# Editing an antibody Fv against an L7ae-like ribosomal protein

The target is the 50S ribosomal protein L7ae-like protein from a Clostridiaceae bacterium.

Target sequence: MLDALKRMDKVIGIKEARKAAEANRLESLIIANDADLRVVGQLKQLCEQQGVPVHRADSMKQLGRAAGIDVGASVVGILAEQKEN

Starting Fv, numbered sequentially along each chain: VH: DVQLQESGPGLVKPSQSLSLTCSVTGYSISSSIRDSWIRQFPGNKLEWMGYISYSGSTDFNPSLKSRFSITRDTSKNQFFLKLNSVTTEDTATYYCTREGTKRRTLEFWGQGTSVTVSS VL: DIQLTQTTSSLSASLGDRVTISCRASQDLFGFLNWYQQKPDGTVKLLIYYASYLQSGVPSRFTASGSGRDYSLAISNLEQEDIATYFCQQFISDPWTFGGGTKLEIK

Here is the predicted structure of the unmutated complex.
Amino acid sequence: MLDALKRMDKVIGIKEARKAAEANRLESLIIANDADLRVVGQLKQLCEQQGVPVHRADSMKQLGRAAGIDVGASVVGILAEQKEN
Amino acid sequence: DVQLQESGPGLVKPSQSLSLTCSVTGYSISSSIRDSWIRQFPGNKLEWMGYISYSGSTDFNPSLKSRFSITRDTSKNQFFLKLNSVTTEDTATYYCTREGTKRRTLEFWGQGTSVTVSS
Amino acid sequence: DIQLTQTTSSLSASLGDRVTISCRASQDLFGFLNWYQQKPDGTVKLLIYYASYLQSGVPSRFTASGSGRDYSLAISNLEQEDIATYFCQQFISDPWTFGGGTKLEIK
């Protein structure tokens, strides 16, 4: 099975996704359905305030595999291409 | 207002090259994230052909990459398609498009230009 | 390549009806799916981006949802201007691909 997120420019995990969101570098955010909302909730809210689309994946296991890692992921942030001047 | 307009020959003979122009108003193509070509075959099937980015980088549908190129002239605010060695299977309506502020969307489309490949 | 299947190629409905158009992908898209409307004169516009987000200027009677491999576009209170062909399009993987289209006619 080809995991399509594997090839995208992305960050994995809450800390890196928050850093990217604060830098206006996120194109979209994917949150696992079984992630603890108390942990991811502030990030989700930040993305919504920025107009960054937020989507849900079925599980942390599925999301981690799709992102090309051997462990589960609570979030994956898809990075935007470099902005033009 | 953003507008894109395709132009070029409506008839091309097999084995020749197809060249089309997209003329753009309402924005500078040097500031576009991506500008793309899409074609629609008889029977309505749509095919993404490829893009040229703000930096001049290109990426093409693998089915076309040896025959297909996209170039641009930023001073004329135009970008171009060239498709070599055409066959009747390249008969289609060709659209130029621009990616919108929502990344990875084809937000702006030209009206399309019909191209027939025939002897 | 990711295949998108719109199993209904043609759909006939009455003014004021609600219709639903389906799109099934050959793999999970994680919401990386757009919907487009092509009018009979060939003009195309974006309706929905990222599976469920309504593009500016599109009437609110258009809605969309989906996850995984299964996505849908719903049109309520059908109007004459909704006569068109509707395409889903995935953008998770190159090359970007489109569904085969669903032609909507008003009887």
């Amino acid at each position: 099975m080809l995991d399509a997120l594997k090839r995208m420019d992305k960050v994995i995990g809450i800390k890196e996704a928050r850093k990217a969101a604060e830098a206006n570098r996120l194109e979209s955010l994917i949150i696992a359905n079984d992630a603890d909302l108390r942990v991811v909730g502030q990030l989700k809210q930040l993305c919504e305030q920025q107009g960054v689309p937020v989507h849900r994946a079925d599980s942390m296991k599925q999301l981690g595999r799709a992102a090309g890692i051997d462990v589960g992921a609570s979030v994956v942030g898809i990075l935007a291409e470099q902005k033009e001047n | 207002d953003v507008q894109l307009q395709e132009s070029g020959p409506g008839l091309v003979k097999p084995s020749q090259s197809l060249s089309l122009t997209c003329s753009v108003t309402g924005y500078s193509i040097s500031s576009s994230i991506r500008d793309s070509w899409i074609r629609q075959f008889p029977g309505n099937k749509l095919e993404w052909m490829g893009y040229i980015s703000y930096s001049g980088s290109t990426d093409f549908n693998p089915s076309l990459k040896s025959r297909f190129s996209i170039t641009r002239d930023t001073s004329k605010n135009q970008f171009f398609l060239k498709l070599n060695s055409v066959t009747t299977e390249d008969t289609a309506t060709y659209y130029c498009t621009r990616e919108g502020t929502k990344r990875r969307t084809l937000e702006f489309w030209g009206q399309g230009t019909s191209v027939t490949v025939s002897s | 390549d990711i295949q998108l299947t719109q199993t209904t190629s043609s759909l006939s409905a009455s003014l004021g009806d609600r219709v639903t158009i389906s799109c099934r992908a050959s793999q999970d898209l994680f919401g990386f799916l757009n919907w487009y409307q092509q009018k009979p004169d060939g003009t195309v516009k974006l309706l929905i981006y990222y599976a469920s987000y309504l593009q500016s200027g599109v009437p609110s009677r258009f809605t969309a949802s989906g996850s995984g491999r299964d996505y849908s576009l719903a049109i309520s209170n059908l109007e004459q201007e909704d006569i068109a062909t509707y395409f889903c399009q995935q953008f998770i993987s190159d090359p970007w691909t489109f569904g085969g289209g669903t032609k909507l006619e008003i009887k």

All structures and binding outcomes described here come from computation, and none is an experimental measurement.

1. The first mutant carries heavy-chain S31T, in CDR-H1, and predicted binding is essentially unchanged. Ser31 has no persistent contact with the target. Threonine keeps the hydroxyl and adds a methyl group, but it only grazes target Lys83, near the C-terminus. So marginal a contact probably contributes little, and the starting design remains the current lead.

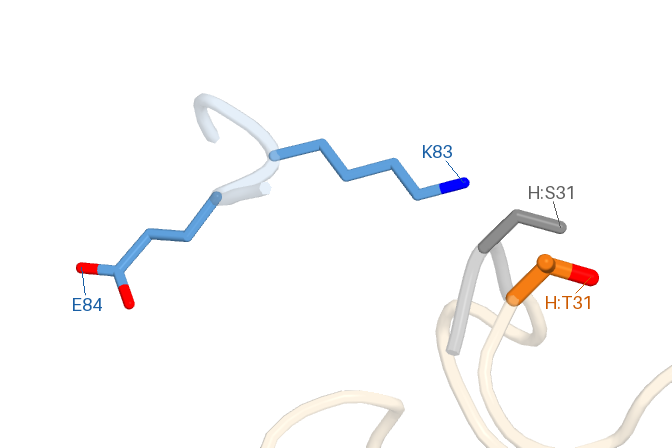
Heavy-chain S31T near target Lys83 and Glu84, with the old side chain in gray, the new one in orange and target residues in blue. Here and below, any dashes link polar atoms that lie close in one sampled model; the description keeps to bonds found in a majority of the models.

2. Light-chain F32M, in CDR-L1, is predicted to improve binding. Phe32 rests against target Met8 and Ile78. Methionine keeps these contacts and also reaches Leu5, on the target's N-terminal helix. All of these side chains are nonpolar, and a flexible thioether chain may follow their uneven surface more closely than a rigid ring can. This mutant becomes the current lead.

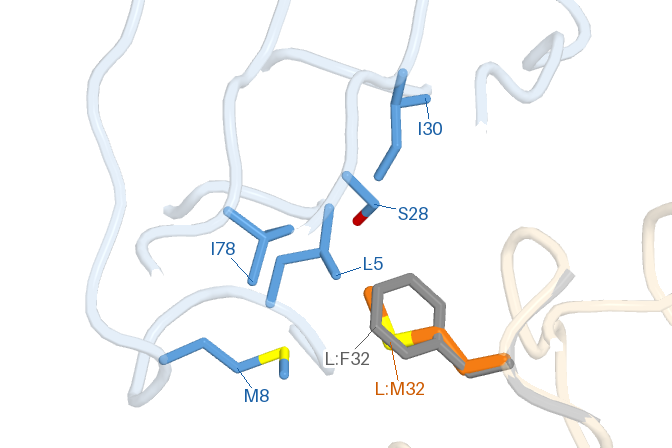
Light-chain F32M with target Leu5, Met8, Ser28, Ile30 and Ile78.

3. With light-chain Y50R, in CDR-L2, predicted binding is sharply reduced. Tyr50 hydrogen-bonds to target Glu27 and lies against Glu27, Ser28 and Pro53. Arginine might seem a natural partner for the glutamate, but the mutant yields no reliable bound structure, so its contacts cannot be assessed. The likely inference is that this site needs the broad ring and well-placed hydroxyl of tyrosine, which a positive charge does not replace. Tyr50 stays.

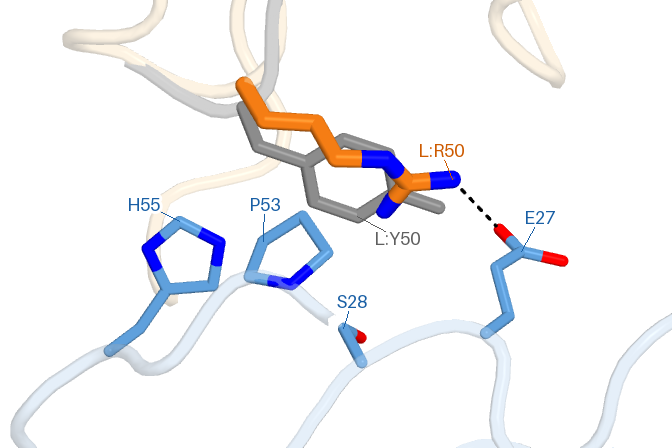
Light-chain Y50R with target Glu27, Ser28, Pro53 and His55.

4. Heavy-chain S31N leaves predicted binding about where it was. In the current lead, Ser31 lies just within reach of target Lys83 and Glu84. The asparagine mutant forms a backbone hydrogen bond with Lys83, but an exposed bond near a chain end competes with water and may be worth little. Serine, threonine and asparagine perform alike here, and the edit is not kept.

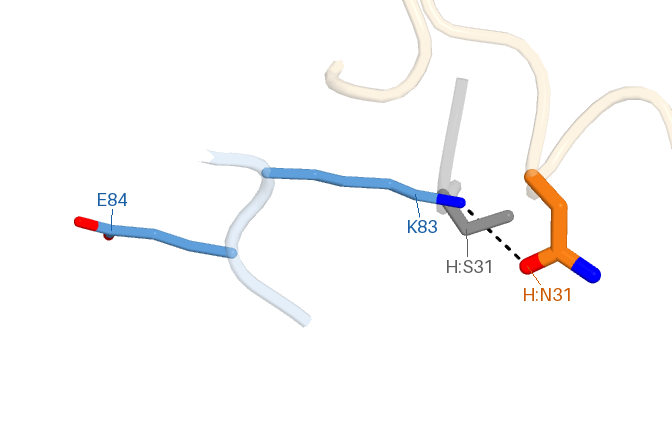
Heavy-chain S31N with target Lys83 and Glu84.

5. Light-chain G31K, in CDR-L1, is expected to reduce affinity greatly. Gly31 makes only slight contact with target His55, which lies on a strand, and sits between the packing residues light-chain Phe30 and Met32. With lysine, the complex cannot be modelled with confidence. A long, charged side chain may have no room where the loop runs so close to the target. The current lead keeps its glycine.

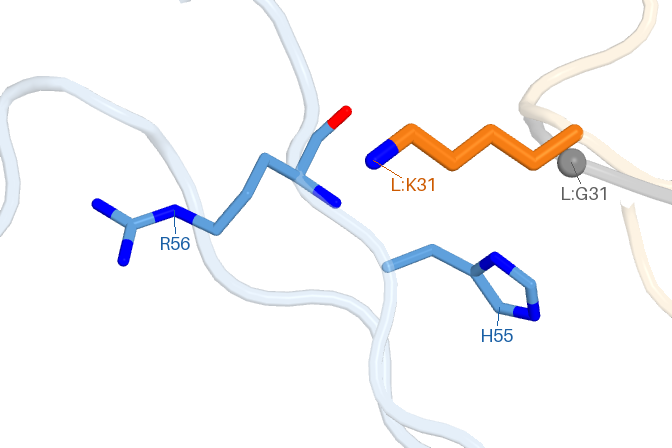
Light-chain G31K, laid onto the earlier design's pose, with target His55 and Arg56.

6. The next mutant, light-chain F30I, is far inferior by the score. Phe30, in CDR-L1, nestles among target Leu5, Ile30, Ala57, Gln62 and Ala66, a largely nonpolar pocket where helices meet strands. The isoleucine mutant has no dependable binding arrangement. Isoleucine is hydrophobic too, but it is shorter and branches near the backbone, so it probably cannot fill the space that the ring occupies. The edit is discarded.

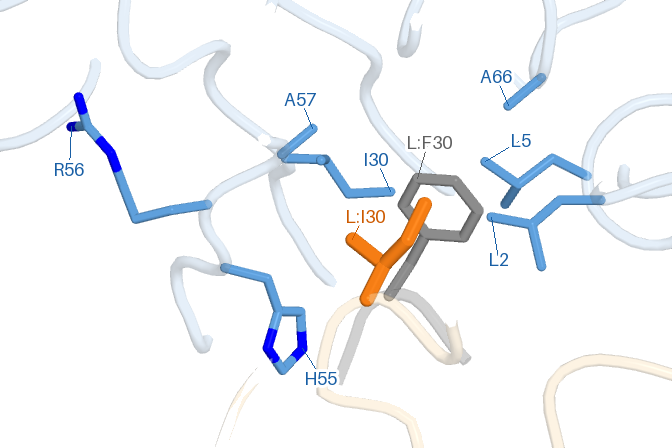
Light-chain F30I with target Leu2, Leu5, Ile30, His55, Arg56, Ala57 and Ala66.

7. Light-chain Y53W, in CDR-L2, is predicted to impair binding. Tyr53 leans on target Pro53 and hydrogen-bonds to the backbone of Val54. Tryptophan keeps the proline contact and extends to target Gly51, but the hydrogen bond is lost. Elsewhere, heavy-chain Arg103 gains contact with target Glu81, light-chain Tyr50 gains a backbone hydrogen bond with target His55, and light-chain Asp28 comes close to the similarly charged target Asp58. On balance, extra ring surface seems a poor exchange for the tyrosine hydroxyl, and Tyr53 is retained.

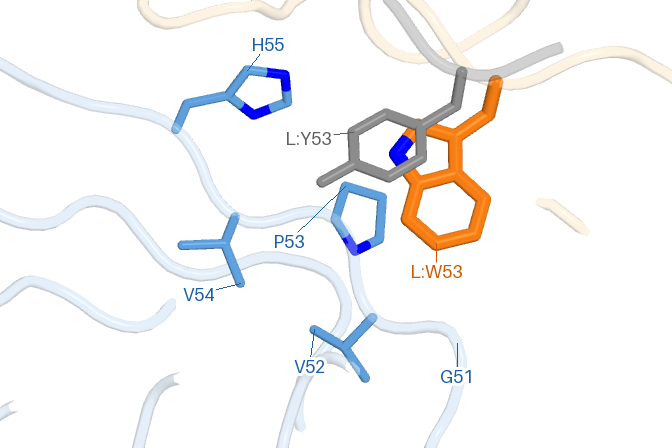
Light-chain Y53W with target Gly51, Val52, Pro53, Val54 and His55.

8. This mutant combines heavy-chain Y54K/R98Q with light-chain Q27L, and predicted binding is improved. In CDR-H2, heavy-chain Tyr54 only brushes target Gln82, and the lysine likewise only brushes Asn85. Heavy-chain position 98, in CDR-H3, makes no lasting contact as either arginine or glutamine. In CDR-L1, light-chain Gln27 scarcely meets target Ala4, whereas leucine settles against Met1, a suitable nonpolar partner. Heavy-chain Arg103 also gains packing with target Ala80 and a salt bridge with Glu81. Because the edits are made together, none can be given the credit alone. All three pass into the current lead.

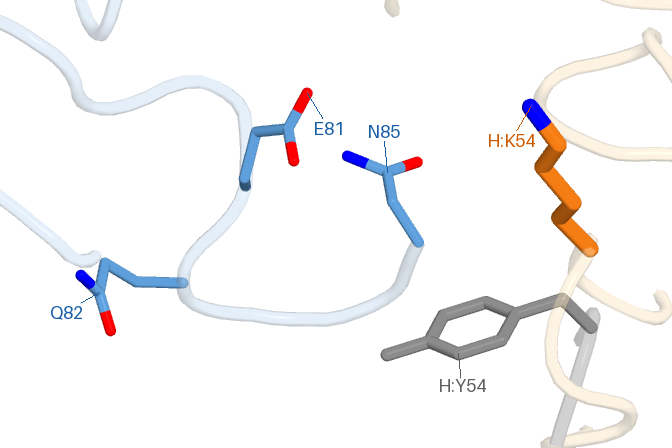
Heavy-chain Y54K with target Glu81, Gln82 and Asn85.

9. Heavy-chain E99R, in CDR-H3, is expected to enhance affinity. Glu99 has no stable contact with the target, while arginine forms a salt bridge with target Glu81, and the Fv shifts its position. Heavy-chain Arg104 gains a backbone hydrogen bond with target Glu27 and a hydrogen bond to the backbone of Leu79. There are apparent costs: heavy-chain Arg103 loses its packing with target Glu27 and Ala80 and its salt bridge with Glu81, and light-chain Asp28 approaches target Asp58. Reversing the charge plausibly suits this acidic part of the target, although the benefit may come from the rearrangement as well as the new ion pair. The mutant is now the current lead.

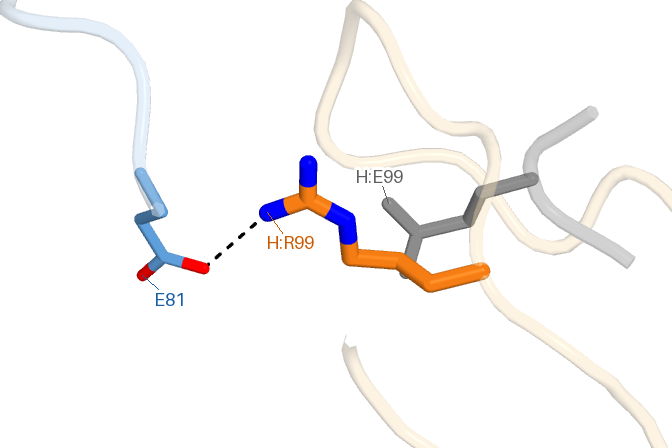
Heavy-chain E99R with target Glu81.

10. For light-chain D28S, in CDR-L1, the predicted effect on binding is negligible. Asp28 hydrogen-bonds to target Gln62 but lies near the negative charge of Asp58. Serine preserves the hydrogen bond and removes the like-charge pairing. The lack of a gain suggests that any repulsion is mild, perhaps because water screens it. Asp28 remains.

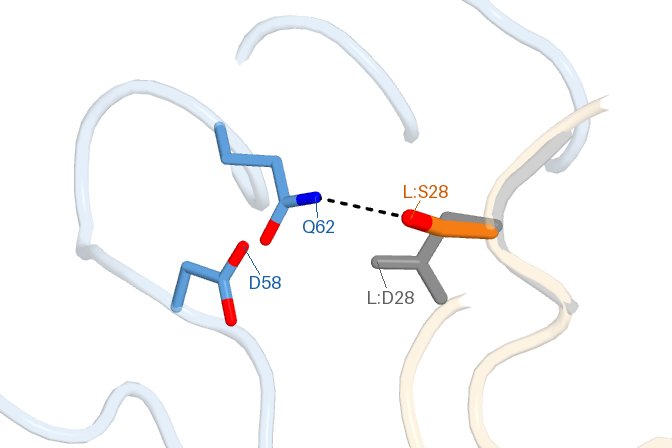
Light-chain D28S with target Asp58 and Gln62.

11. Predicted binding is greatly reduced by light-chain A51M, in CDR-L2. Alanine and methionine each make only a glancing contact with target His55, so the larger residue gains nothing directly. Its neighbors, however, lose hydrogen bonds: the backbone bond between light-chain Tyr50 and target His55, and the bond from light-chain Tyr53 to the backbone of target Val54. Heavy-chain Arg104 also loses its bond to the backbone of target Leu79. The added bulk probably disturbs the seating of CDR-L2 against the target's strand. The alanine is kept.

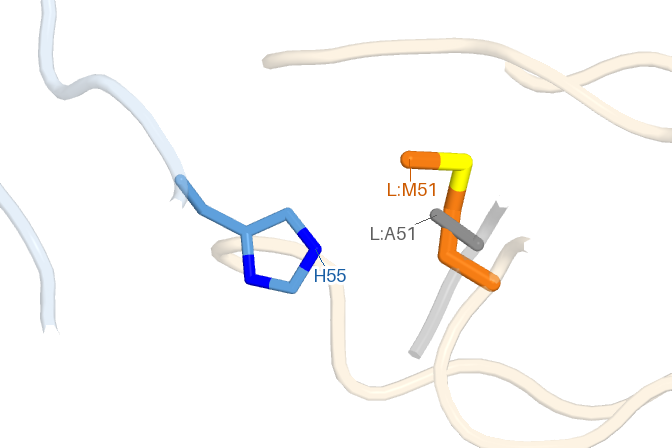
Light-chain A51M with target His55.

12. Heavy-chain T101R, in CDR-H3, makes no appreciable difference to predicted binding. Neither threonine nor arginine holds a contact with the target. Elsewhere, heavy-chain Ser55 gains hydrogen bonding with target Glu84, and heavy-chain Arg99 packs against target Glu81, without a net benefit. An additional positive charge seems to offer little when it has no acidic partner within reach. The current lead stands.

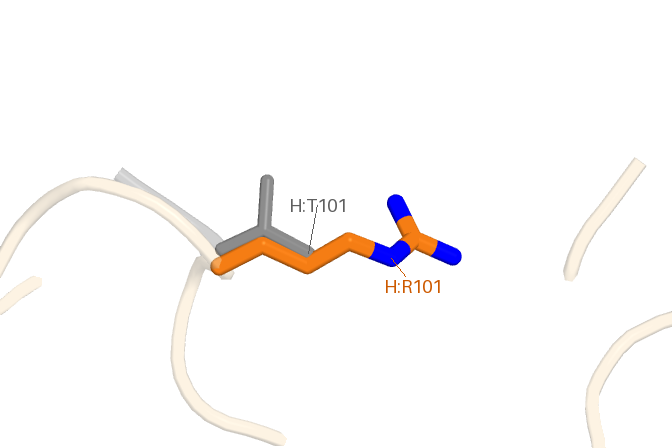
Heavy-chain T101R, with no target residue close enough to be drawn.

13. Heavy-chain R99H together with light-chain F30M/I92V is predicted to impair binding severely. Heavy-chain His99, shorter than arginine and mostly uncharged, loses the salt bridge with target Glu81. Light-chain Met30 retains target Leu5 and Ile30 and reaches Met1, but gives up Ala57, Gln62 and Ala66. In CDR-L3, light-chain Ile92 packs against target Ala4 and Leu5, whereas the smaller valine only skims Ala4 and Met8. Heavy-chain Arg104 also loses contact with target Met8, as does light-chain Leu27 with target Met1. Each edit removes something plausibly useful, but their shares of the decline cannot be separated. None is carried forward.

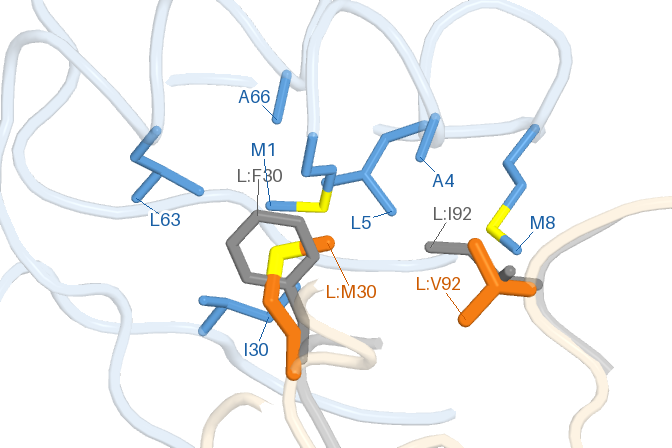
Light-chain F30M/I92V with target Met1, Ala4, Leu5, Met8, Ile30, Leu63 and Ala66.

14. The heavy-chain R104M mutant, altered in CDR-H3, is much inferior by the score. Methionine preserves the arginine's packing against target Met8 and Glu27, along with the backbone hydrogen bond with Glu27. It loses the salt bridge with Glu27 and the hydrogen bond to the backbone of Leu79. At target His55, light-chain Gly31 gains a backbone hydrogen bond, while light-chain Tyr50 loses both its bond and its packing. Since the packing at position 104 survives, the comparison points to the charged, hydrogen-bonding guanidinium group as the important feature. Arg104 is retained.

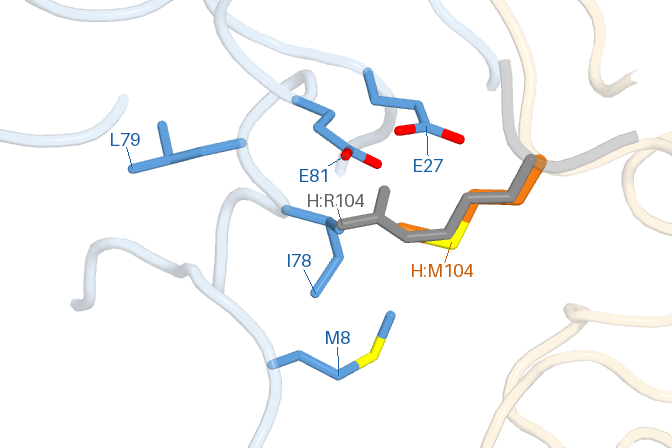
Heavy-chain R104M with target Met8, Glu27, Ile78, Leu79 and Glu81.

15. With light-chain G31S, predicted binding is effectively unchanged. Serine makes fuller contact with target His55 than glycine does, and heavy-chain Arg103 regains packing against target Glu27, but no advantage follows. Together with the lysine result, this suggests that the position has room for a small side chain but not for a long, charged one. The edit is not adopted.

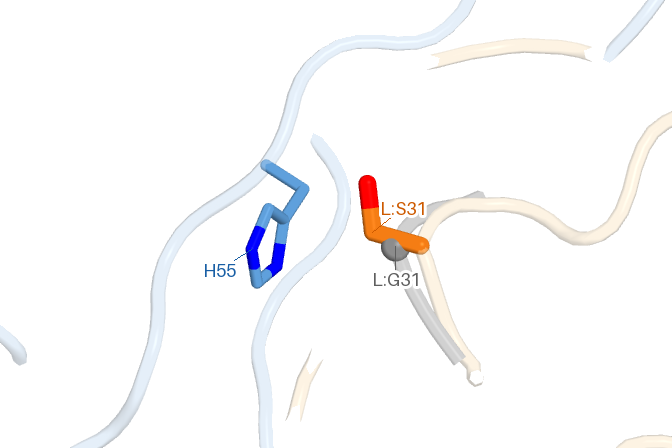
Light-chain G31S with target His55.

The best design overall is the mutant from step 9, which carries heavy-chain Y54K/R98Q/E99R and light-chain Q27L/F32M. Its predicted binding is greatly improved over the starting Fv, and its interface is modelled with confidence.

Final sequence: VH: DVQLQESGPGLVKPSQSLSLTCSVTGYSISSSIRDSWIRQFPGNKLEWMGYISKSGSTDFNPSLKSRFSITRDTSKNQFFLKLNSVTTEDTATYYCTQRGTKRRTLEFWGQGTSVTVSS VL: DIQLTQTTSSLSASLGDRVTISCRASLDLFGMLNWYQQKPDGTVKLLIYYASYLQSGVPSRFTASGSGRDYSLAISNLEQEDIATYFCQQFISDPWTFGGGTKLEIK

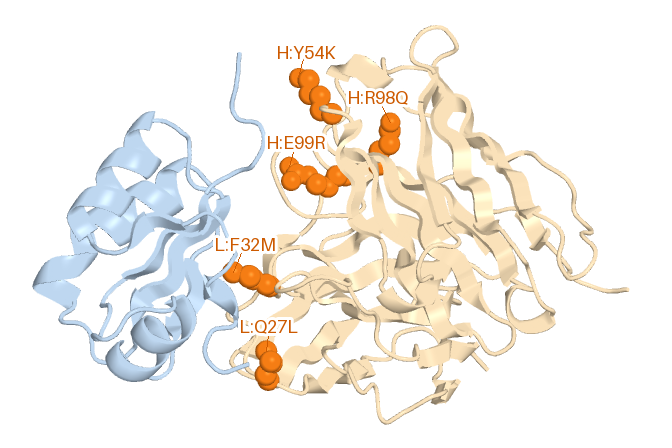
The final complex, with the target in pale blue, the Fv in pale orange and the side chains that differ from the start as orange spheres.

On the target's nonpolar surface, the predictions favor hydrophobic side chains of the right shape. Light-chain Phe30 fills the pocket around target Leu5, Ile30 and Ala66, and light-chain Met32 covers target Leu5, Met8 and Ile78. Light-chain Ile92 and Leu27 extend the packing along the target's N-terminus, although neither is tested alone.

Along target Pro53 to His55, the predictions favor tyrosines at light-chain positions 50 and 53, which combine ring packing with hydrogen bonds, and small residues at light-chain positions 31 and 51. At the acidic patch they favor arginines that reach a partner: heavy-chain Arg104 for target Glu27, and heavy-chain Arg99 for target Glu81, which also pairs with heavy-chain Arg34.

The changes predicted to be harmful, and so best avoided, are long side chains beside target His55, isoleucine in place of light-chain Phe30, arginine or tryptophan in place of light-chain Tyr50 or Tyr53 respectively, and loss of the guanidinium group at heavy-chain position 104. The edits tried at heavy-chain positions 31 and 101 and light-chain position 28 bring no predicted gain.